The target is a bacterial thioesterase domain-containing protein, possibly just one domain of it.

Target sequence: MDNVAGRGITKDTLMEALGIQVVELNEQRVVATMPVMEATRQPFGMLHGGASVALAETVASVGTFNLIDQANQRAVGLEINANHIRGKRDGIVTAVGIPLHKGRTTMVWDIKIMDENEKLICVSRCTMAIVNINRER

Starting nanobody, numbered sequentially: EVQLVESGGGLVQTGDSLRLSCAASGSAFNALILAWFRQAPGKQRELVARVTVDGSTRYADFAKVRFTISRDTAKQTVYLQMSSLRPEDTAVYYCAVLGEQGDYWGQGTQVTVSS

The predicted pose of the binder on its target:
Amino acid sequence: MDNVAGRGITKDTLMEALGIQVVELNEQRVVATMPVMEATRQPFGMLHGGASVALAETVASVGTFNLIDQANQRAVGLEINANHIRGKRDGIVTAVGIPLHKGRTTMVWDIKIMDENEKLICVSRCTMAIVNINRER
Amino acid sequence: EVQLVESGGGLVQTGDSLRLSCAASGSAFNALILAWFRQAPGKQRELVARVTVDGSTRYADFAKVRFTISRDTAKQTVYLQMSSLRPEDTAVYYCAVLGEQGDYWGQGTQVTVSS
């Protein structure tokens, strides 16, 4: 009865708005890209630091969700920090996330964001909480 | 909008093979995790297999030997190759996108395996 066709209900997400695309998702790492464009630039024409943080959190979030029991658990952001190393005016950035700690209730991710020449744009650490979504009796 | 359309179901005999297809479309198709589920009459929907955007797979125990999930990113299609089918494989098979904020489902395709 609760079979919902996937028509039109995923529109207008932050991932879509920022052009974030996850291109690798497995047990060892997550790789995602994000264009430097009007939606991701700050007022002076450089990649917005907050967009980089959104990309890093996306990587940690989808990576954690892939590693947990998707039927009974969810991943929610707990803390994120970032250091912005280099600016970028256009093109595409690539984030690579690697799990540093895979615990019962938390996962910690190391995320590096690089330009097309593998030069560091941003480094981030993100902690995800793992919560149960038990359907209680 | 994400649209999932399953095809390839039907009536087959015990021991037959069958390939299910799921066409996924829409602008929200950053299909990070695509899956096949099945639901037999009177039973709960259960995972058959899932595949990530880069091809990493996971299978239910009953499916590990006889079924293969794959995806063609260029065609935005996920497949379920089923071999050595048995009457207990009779179910409606659903394609799904698994997401942190919810799952999205196709309408399902019936697979019936007769003796």

All structures and outcomes here are computer predictions that no experiment has tested.

## Variant 1: D54K+G99L

D54K+G99L is expected to hurt badly. Binder D54, in CDR2, sits near the like charge of target E24 and hydrogen bonds to target N26 and the L25 backbone. G99, in CDR3, grazes target F65. Lysine might seem a natural partner for E24, but the variant has no reliable pose, so neither mutation can be singled out.

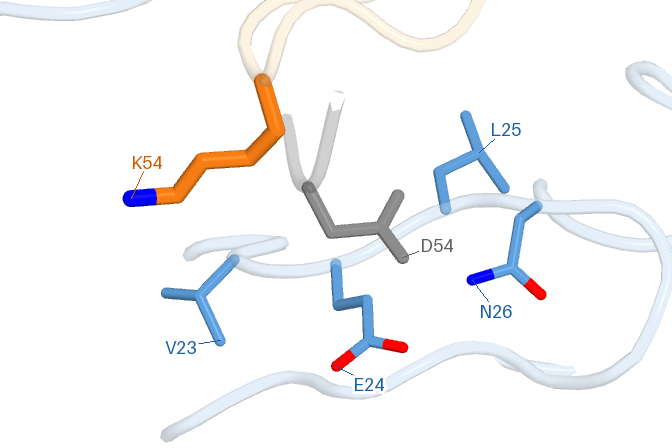
D54K beside target E24, L25 and N26, with the old side chain gray, the new one orange and target residues blue. Throughout, dashed lines are the polar contacts of just the one model drawn; the text goes by what most predictions agree on, which may be fewer bonds.

## Variant 2: D54V+G99M

D54V+G99M is expected to hurt. Valine removes the charge near target E24 but has no side-chain group for hydrogen bonding, and methionine adds bulk beside target F65. Either could explain why the binder again cannot be placed with confidence.

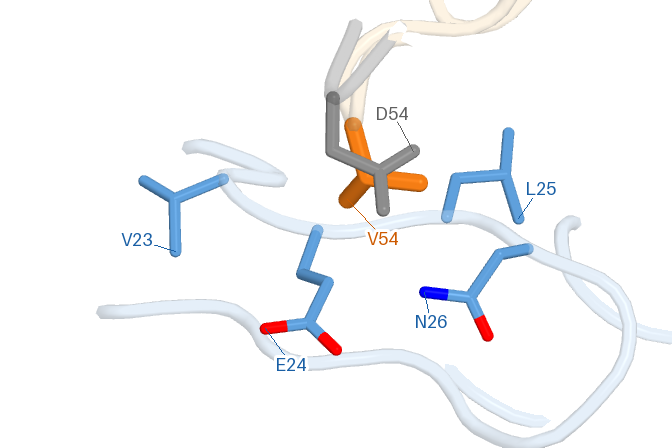
D54V near target V23 to N26, with the variant laid onto the reference pose.

## Variant 3: T52S+D54E

A large setback is expected from T52S+D54E, and the pose becomes uncertain. Binder T52 rests against target L25 and hydrogen bonds to its backbone. Serine drops a methyl group there, while glutamate lengthens the acid near target E24. CDR2 may fit this strand too closely for even conservative changes.

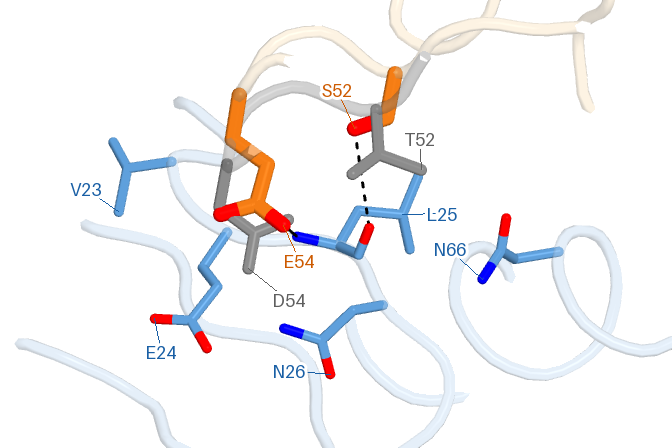
T52S and D54E near target V23 to N26 and N66.

## Variant 4: T52N+E100Y

T52N+E100Y is expected to hurt. Binder E100 lies against target S61 and F65, hydrogen bonding to S61 and, through its backbone, to R74. No dependable pose emerges: tyrosine may be too bulky, or asparagine may disturb the contact with target L25.

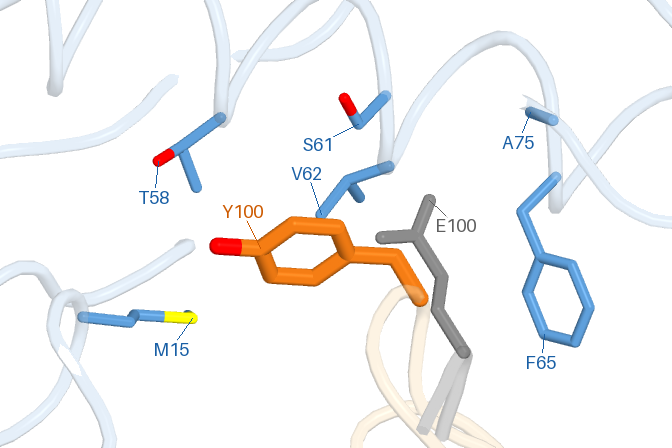
E100Y among target M15, T58, S61, V62 and F65.

## Variant 5: D54S+E100M

D54S+E100M is expected to help and becomes the reference. Binder S54 keeps the hydrogen bond to the target L25 backbone and sheds the charge beside E24, though the bond to N26 goes. M100 gives up glutamate's hydrogen bonds but packs against target V62 as well as S61 and F65. The pose shifts, and binder V53 leaves target V22. Less repulsion and better nonpolar packing may both contribute.

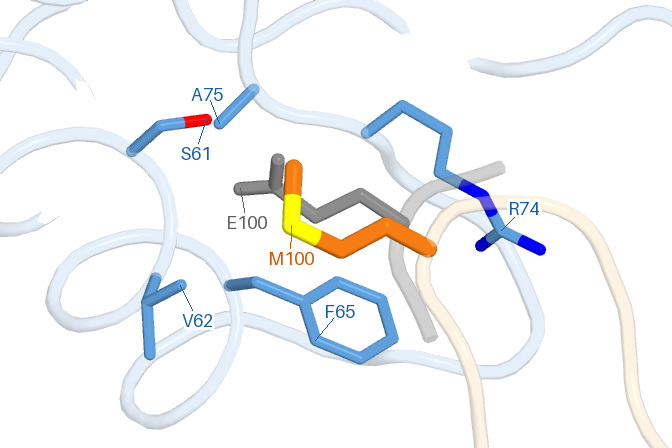
E100M beside target S61, V62, F65 and R74.

## Variant 6: A31G+G99D

With A31G+G99D, little change is expected, so the reference stays. Position 31, in CDR1, brushes target I9 with either residue. Binder D99 now lies against I9, and binder I33 gains contact with target N66. An acid against a nonpolar side chain probably offers little.

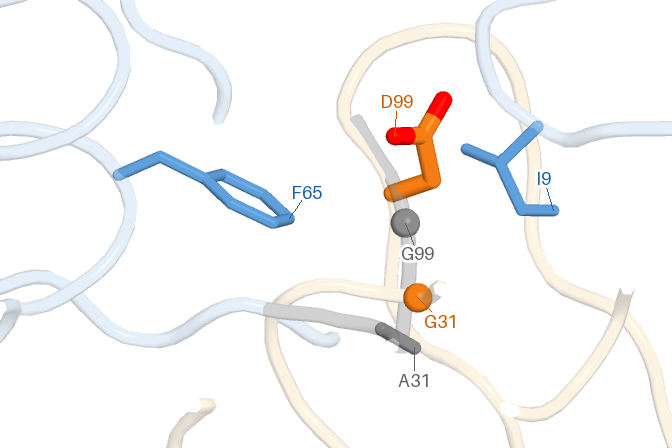
A31G and G99D near target I9 and F65.

## Variant 7: S54D+M100P

S54D+M100P is expected to hurt severely, leaving no trustworthy pose. Aspartate restores the negative charge beside target E24. Proline constrains CDR3 and removes the long side chain that covered target S61, V62 and F65. The starting design tolerates D54, so proline is the likelier cause.

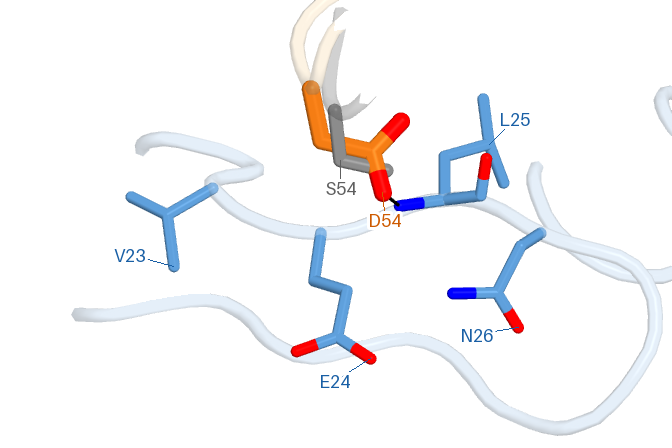
S54D beside target V23 to N26.

## Variant 8: A31G+D103N

A31G+D103N is expected to make no real difference and is not kept. The pose shifts: binder G31 has no lasting contact, while N103, in CDR3, just reaches target Q70 and R74, where aspartate made no regular contact. Binder I33 again picks up target N66. These additions appear too slight to matter.

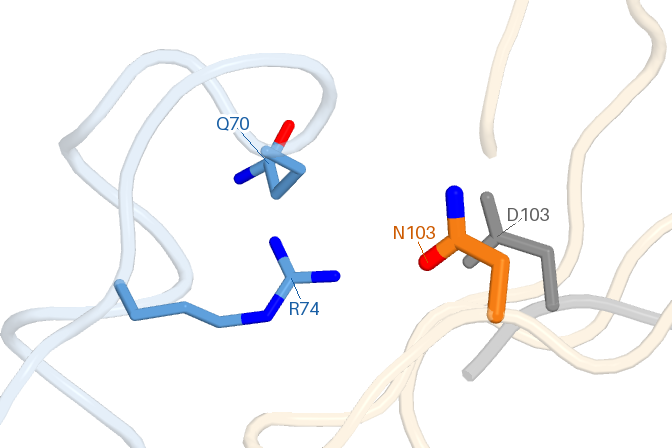
D103N near target Q70 and R74.

## Variant 9: G26Y+R50K

The expected effect of G26Y+R50K is neutral, and the reference is unchanged. Binder Y26 only skims target M1, where glycine had no stable contact. Binder K50 keeps arginine's hydrogen bond to target N66 and adds others to the N66 backbone and Q70. Either basic side chain seems to suit this polar patch.

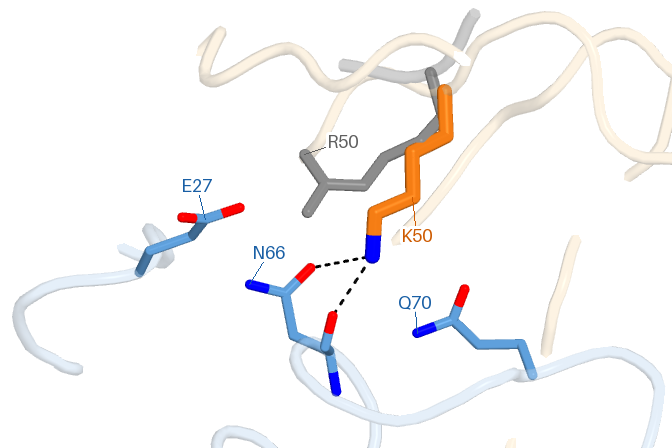
R50K near target E27, N66 and Q70.

## Variant 10: A31G+L32D+D103N

A31G+L32D+D103N is expected to help greatly, and all three mutations carry forward. Binder L32 had packed against target V22 and V62, whereas D32 merely grazes I9. In the shifted pose, binder F29 settles onto target M15, V22 and V62, with G31 lightly touching nearby. Binder N103 hydrogen bonds to the target Q70 backbone.

Variant 8 differs only in lacking L32D, so that mutation makes the difference in this background. Removing leucine plausibly frees the hydrophobic patch for the larger phenylalanine.

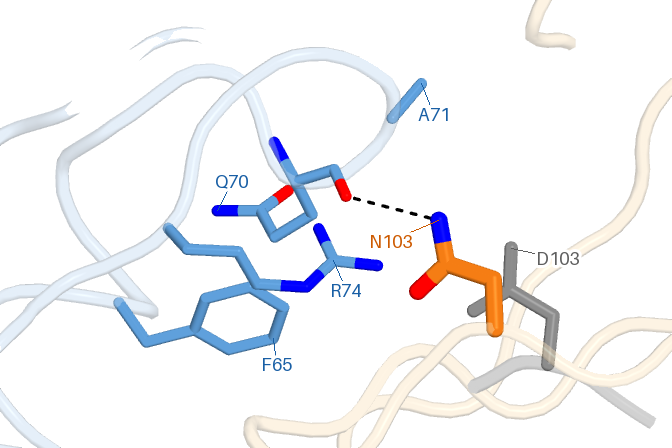
D103N near target F65, Q70, A71 and R74.

## Variant 11: I33K+V53L+M100F

I33K+V53L+M100F is expected to hurt heavily, and no clear pose remains. In the reference, binder I33 packs against target F65, N66 and Q70, V53 against V22, and M100 against S61, V62 and F65. A charge at the first site or extra bulk at the others could each spoil the fit.

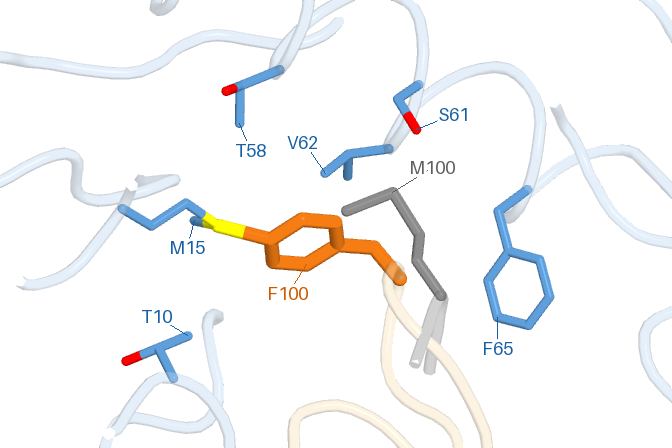
M100F among target M15, T58, S61, V62 and F65.

## Variant 12: F29T+D32M

F29T+D32M is expected to hurt. Binder T29 loses phenylalanine's contacts with target M15, V22 and V62, and binder N30 loses its hydrogen bond to Q21 and its packing on V22. M32 packs against target I9, and hydrogen bonds form from binder N30 and W105 to the target backbone at I20 and D2. These apparently cannot replace the ring.

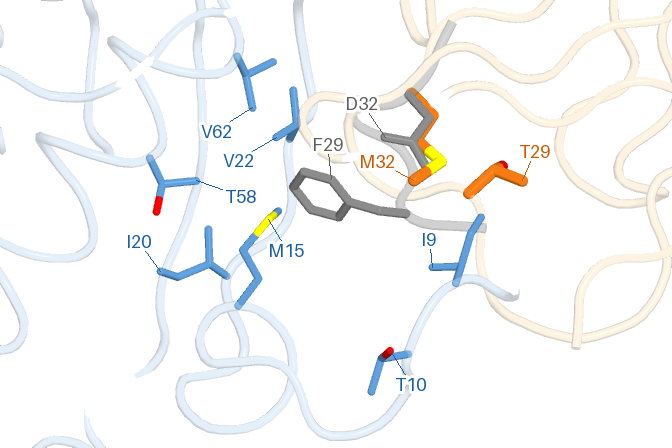
F29T and D32M near target I9, M15, V22 and V62.

## Variant 13: A28F+N103S

A28F+N103S is expected to help, giving a new reference. Binder F28 only brushes target T10, where alanine brushed I9 and T10, and S103 loses the hydrogen bond to the target Q70 backbone. The pose shifts, and binder V2 leaves target I9. The contacts do not explain the gain.

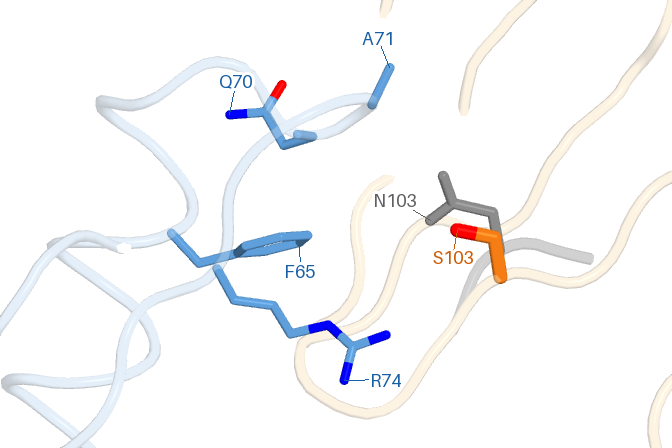
N103S near target F65, Q70, A71 and R74.

## Variant 14: S27T+F29Y+N30R

S27T+F29Y+N30R is expected to hurt substantially. Binder Y29 lies against target I9 instead of M15, V22 and V62, perhaps because its hydroxyl suits that nonpolar patch poorly. R30 barely reaches target Q21 and V22, losing asparagine's hydrogen bond to the V22 backbone. Binder V53 also leaves V22, while T27 adds only a glancing contact with target I9.

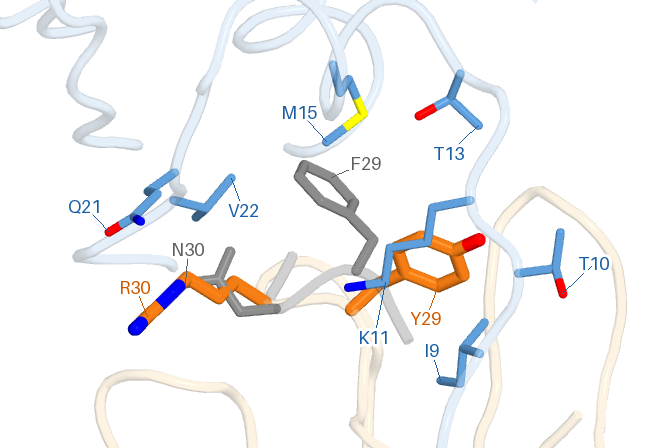
F29Y and N30R near target I9, M15, Q21 and V22.

## Variant 15: S27F+S54T

S27F+S54T is expected to hurt considerably. Binder F27 gains packing on target K11 and E16, but the pose shifts. T54 still touches target E24, yet both it and binder T52 lose their hydrogen bonds to the L25 backbone. Binder I33 and R50 also lose contacts with target N66. Either threonine's extra methyl or the new ring could displace CDR2.

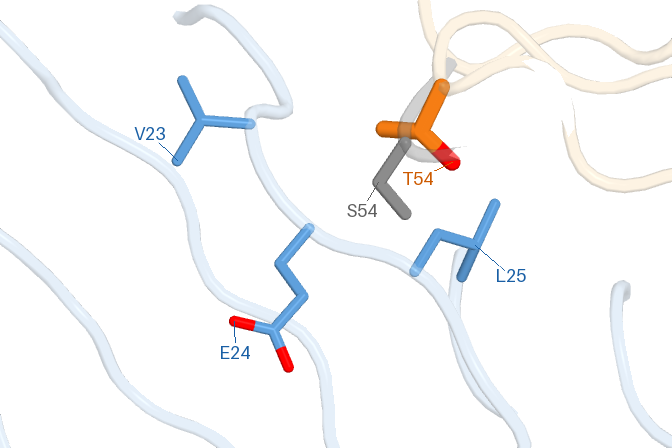
S54T beside target V23, E24 and L25.

## The resulting design

Variant 13 is the best overall, with a confidently predicted interface and a large expected improvement over the start. It carries A28F+A31G+L32D+D54S+E100M+D103S.

Final sequence: EVQLVESGGGLVQTGDSLRLSCAASGSFFNGDILAWFRQAPGKQRELVARVTVSGSTRYADFAKVRFTISRDTAKQTVYLQMSSLRPEDTAVYYCAVLGMQGSYWGQGTQVTVSS

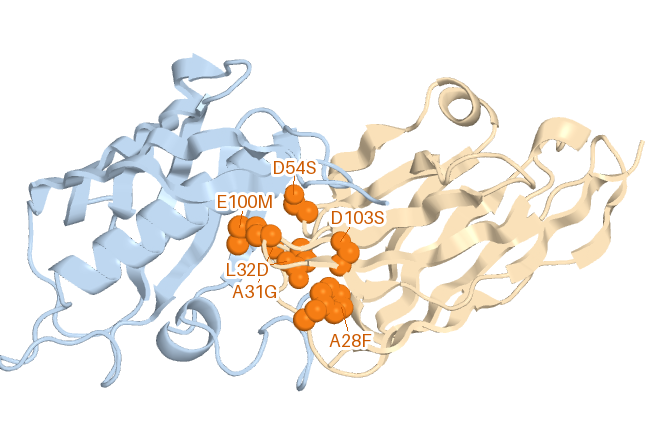
The final complex, with the target pale blue, the binder pale orange and side chains that differ from the start as orange spheres.

## What this target wants

The predictions favor covering the target's hydrophobic surface: phenylalanine at binder position 29 on M15, V22 and V62, and flexible methionine at 100 on S61, V62 and F65. Binder I33 and L98 add packing on target F65 and Q70, and framework F37 meets target A71. Aspartate is preferred to leucine at binder 32, apparently making room for F29.

Along the target strand, the predictions favor compact side chains. Binder N30 hydrogen bonds to the V22 backbone, T52 and S54 bond to the L25 backbone, and V53 packs against V22. Basic residues suit the neighboring polar patch, where binder R50 and R58 hydrogen bond to target N66 and R58 forms a salt bridge with target E27.

The predictions disfavor variants that replace binder F29 or T52, put a residue larger than serine or aspartate at 54, or place an aromatic ring or proline at 100. Each of these changes comes with other mutations, so its individual cost remains an inference.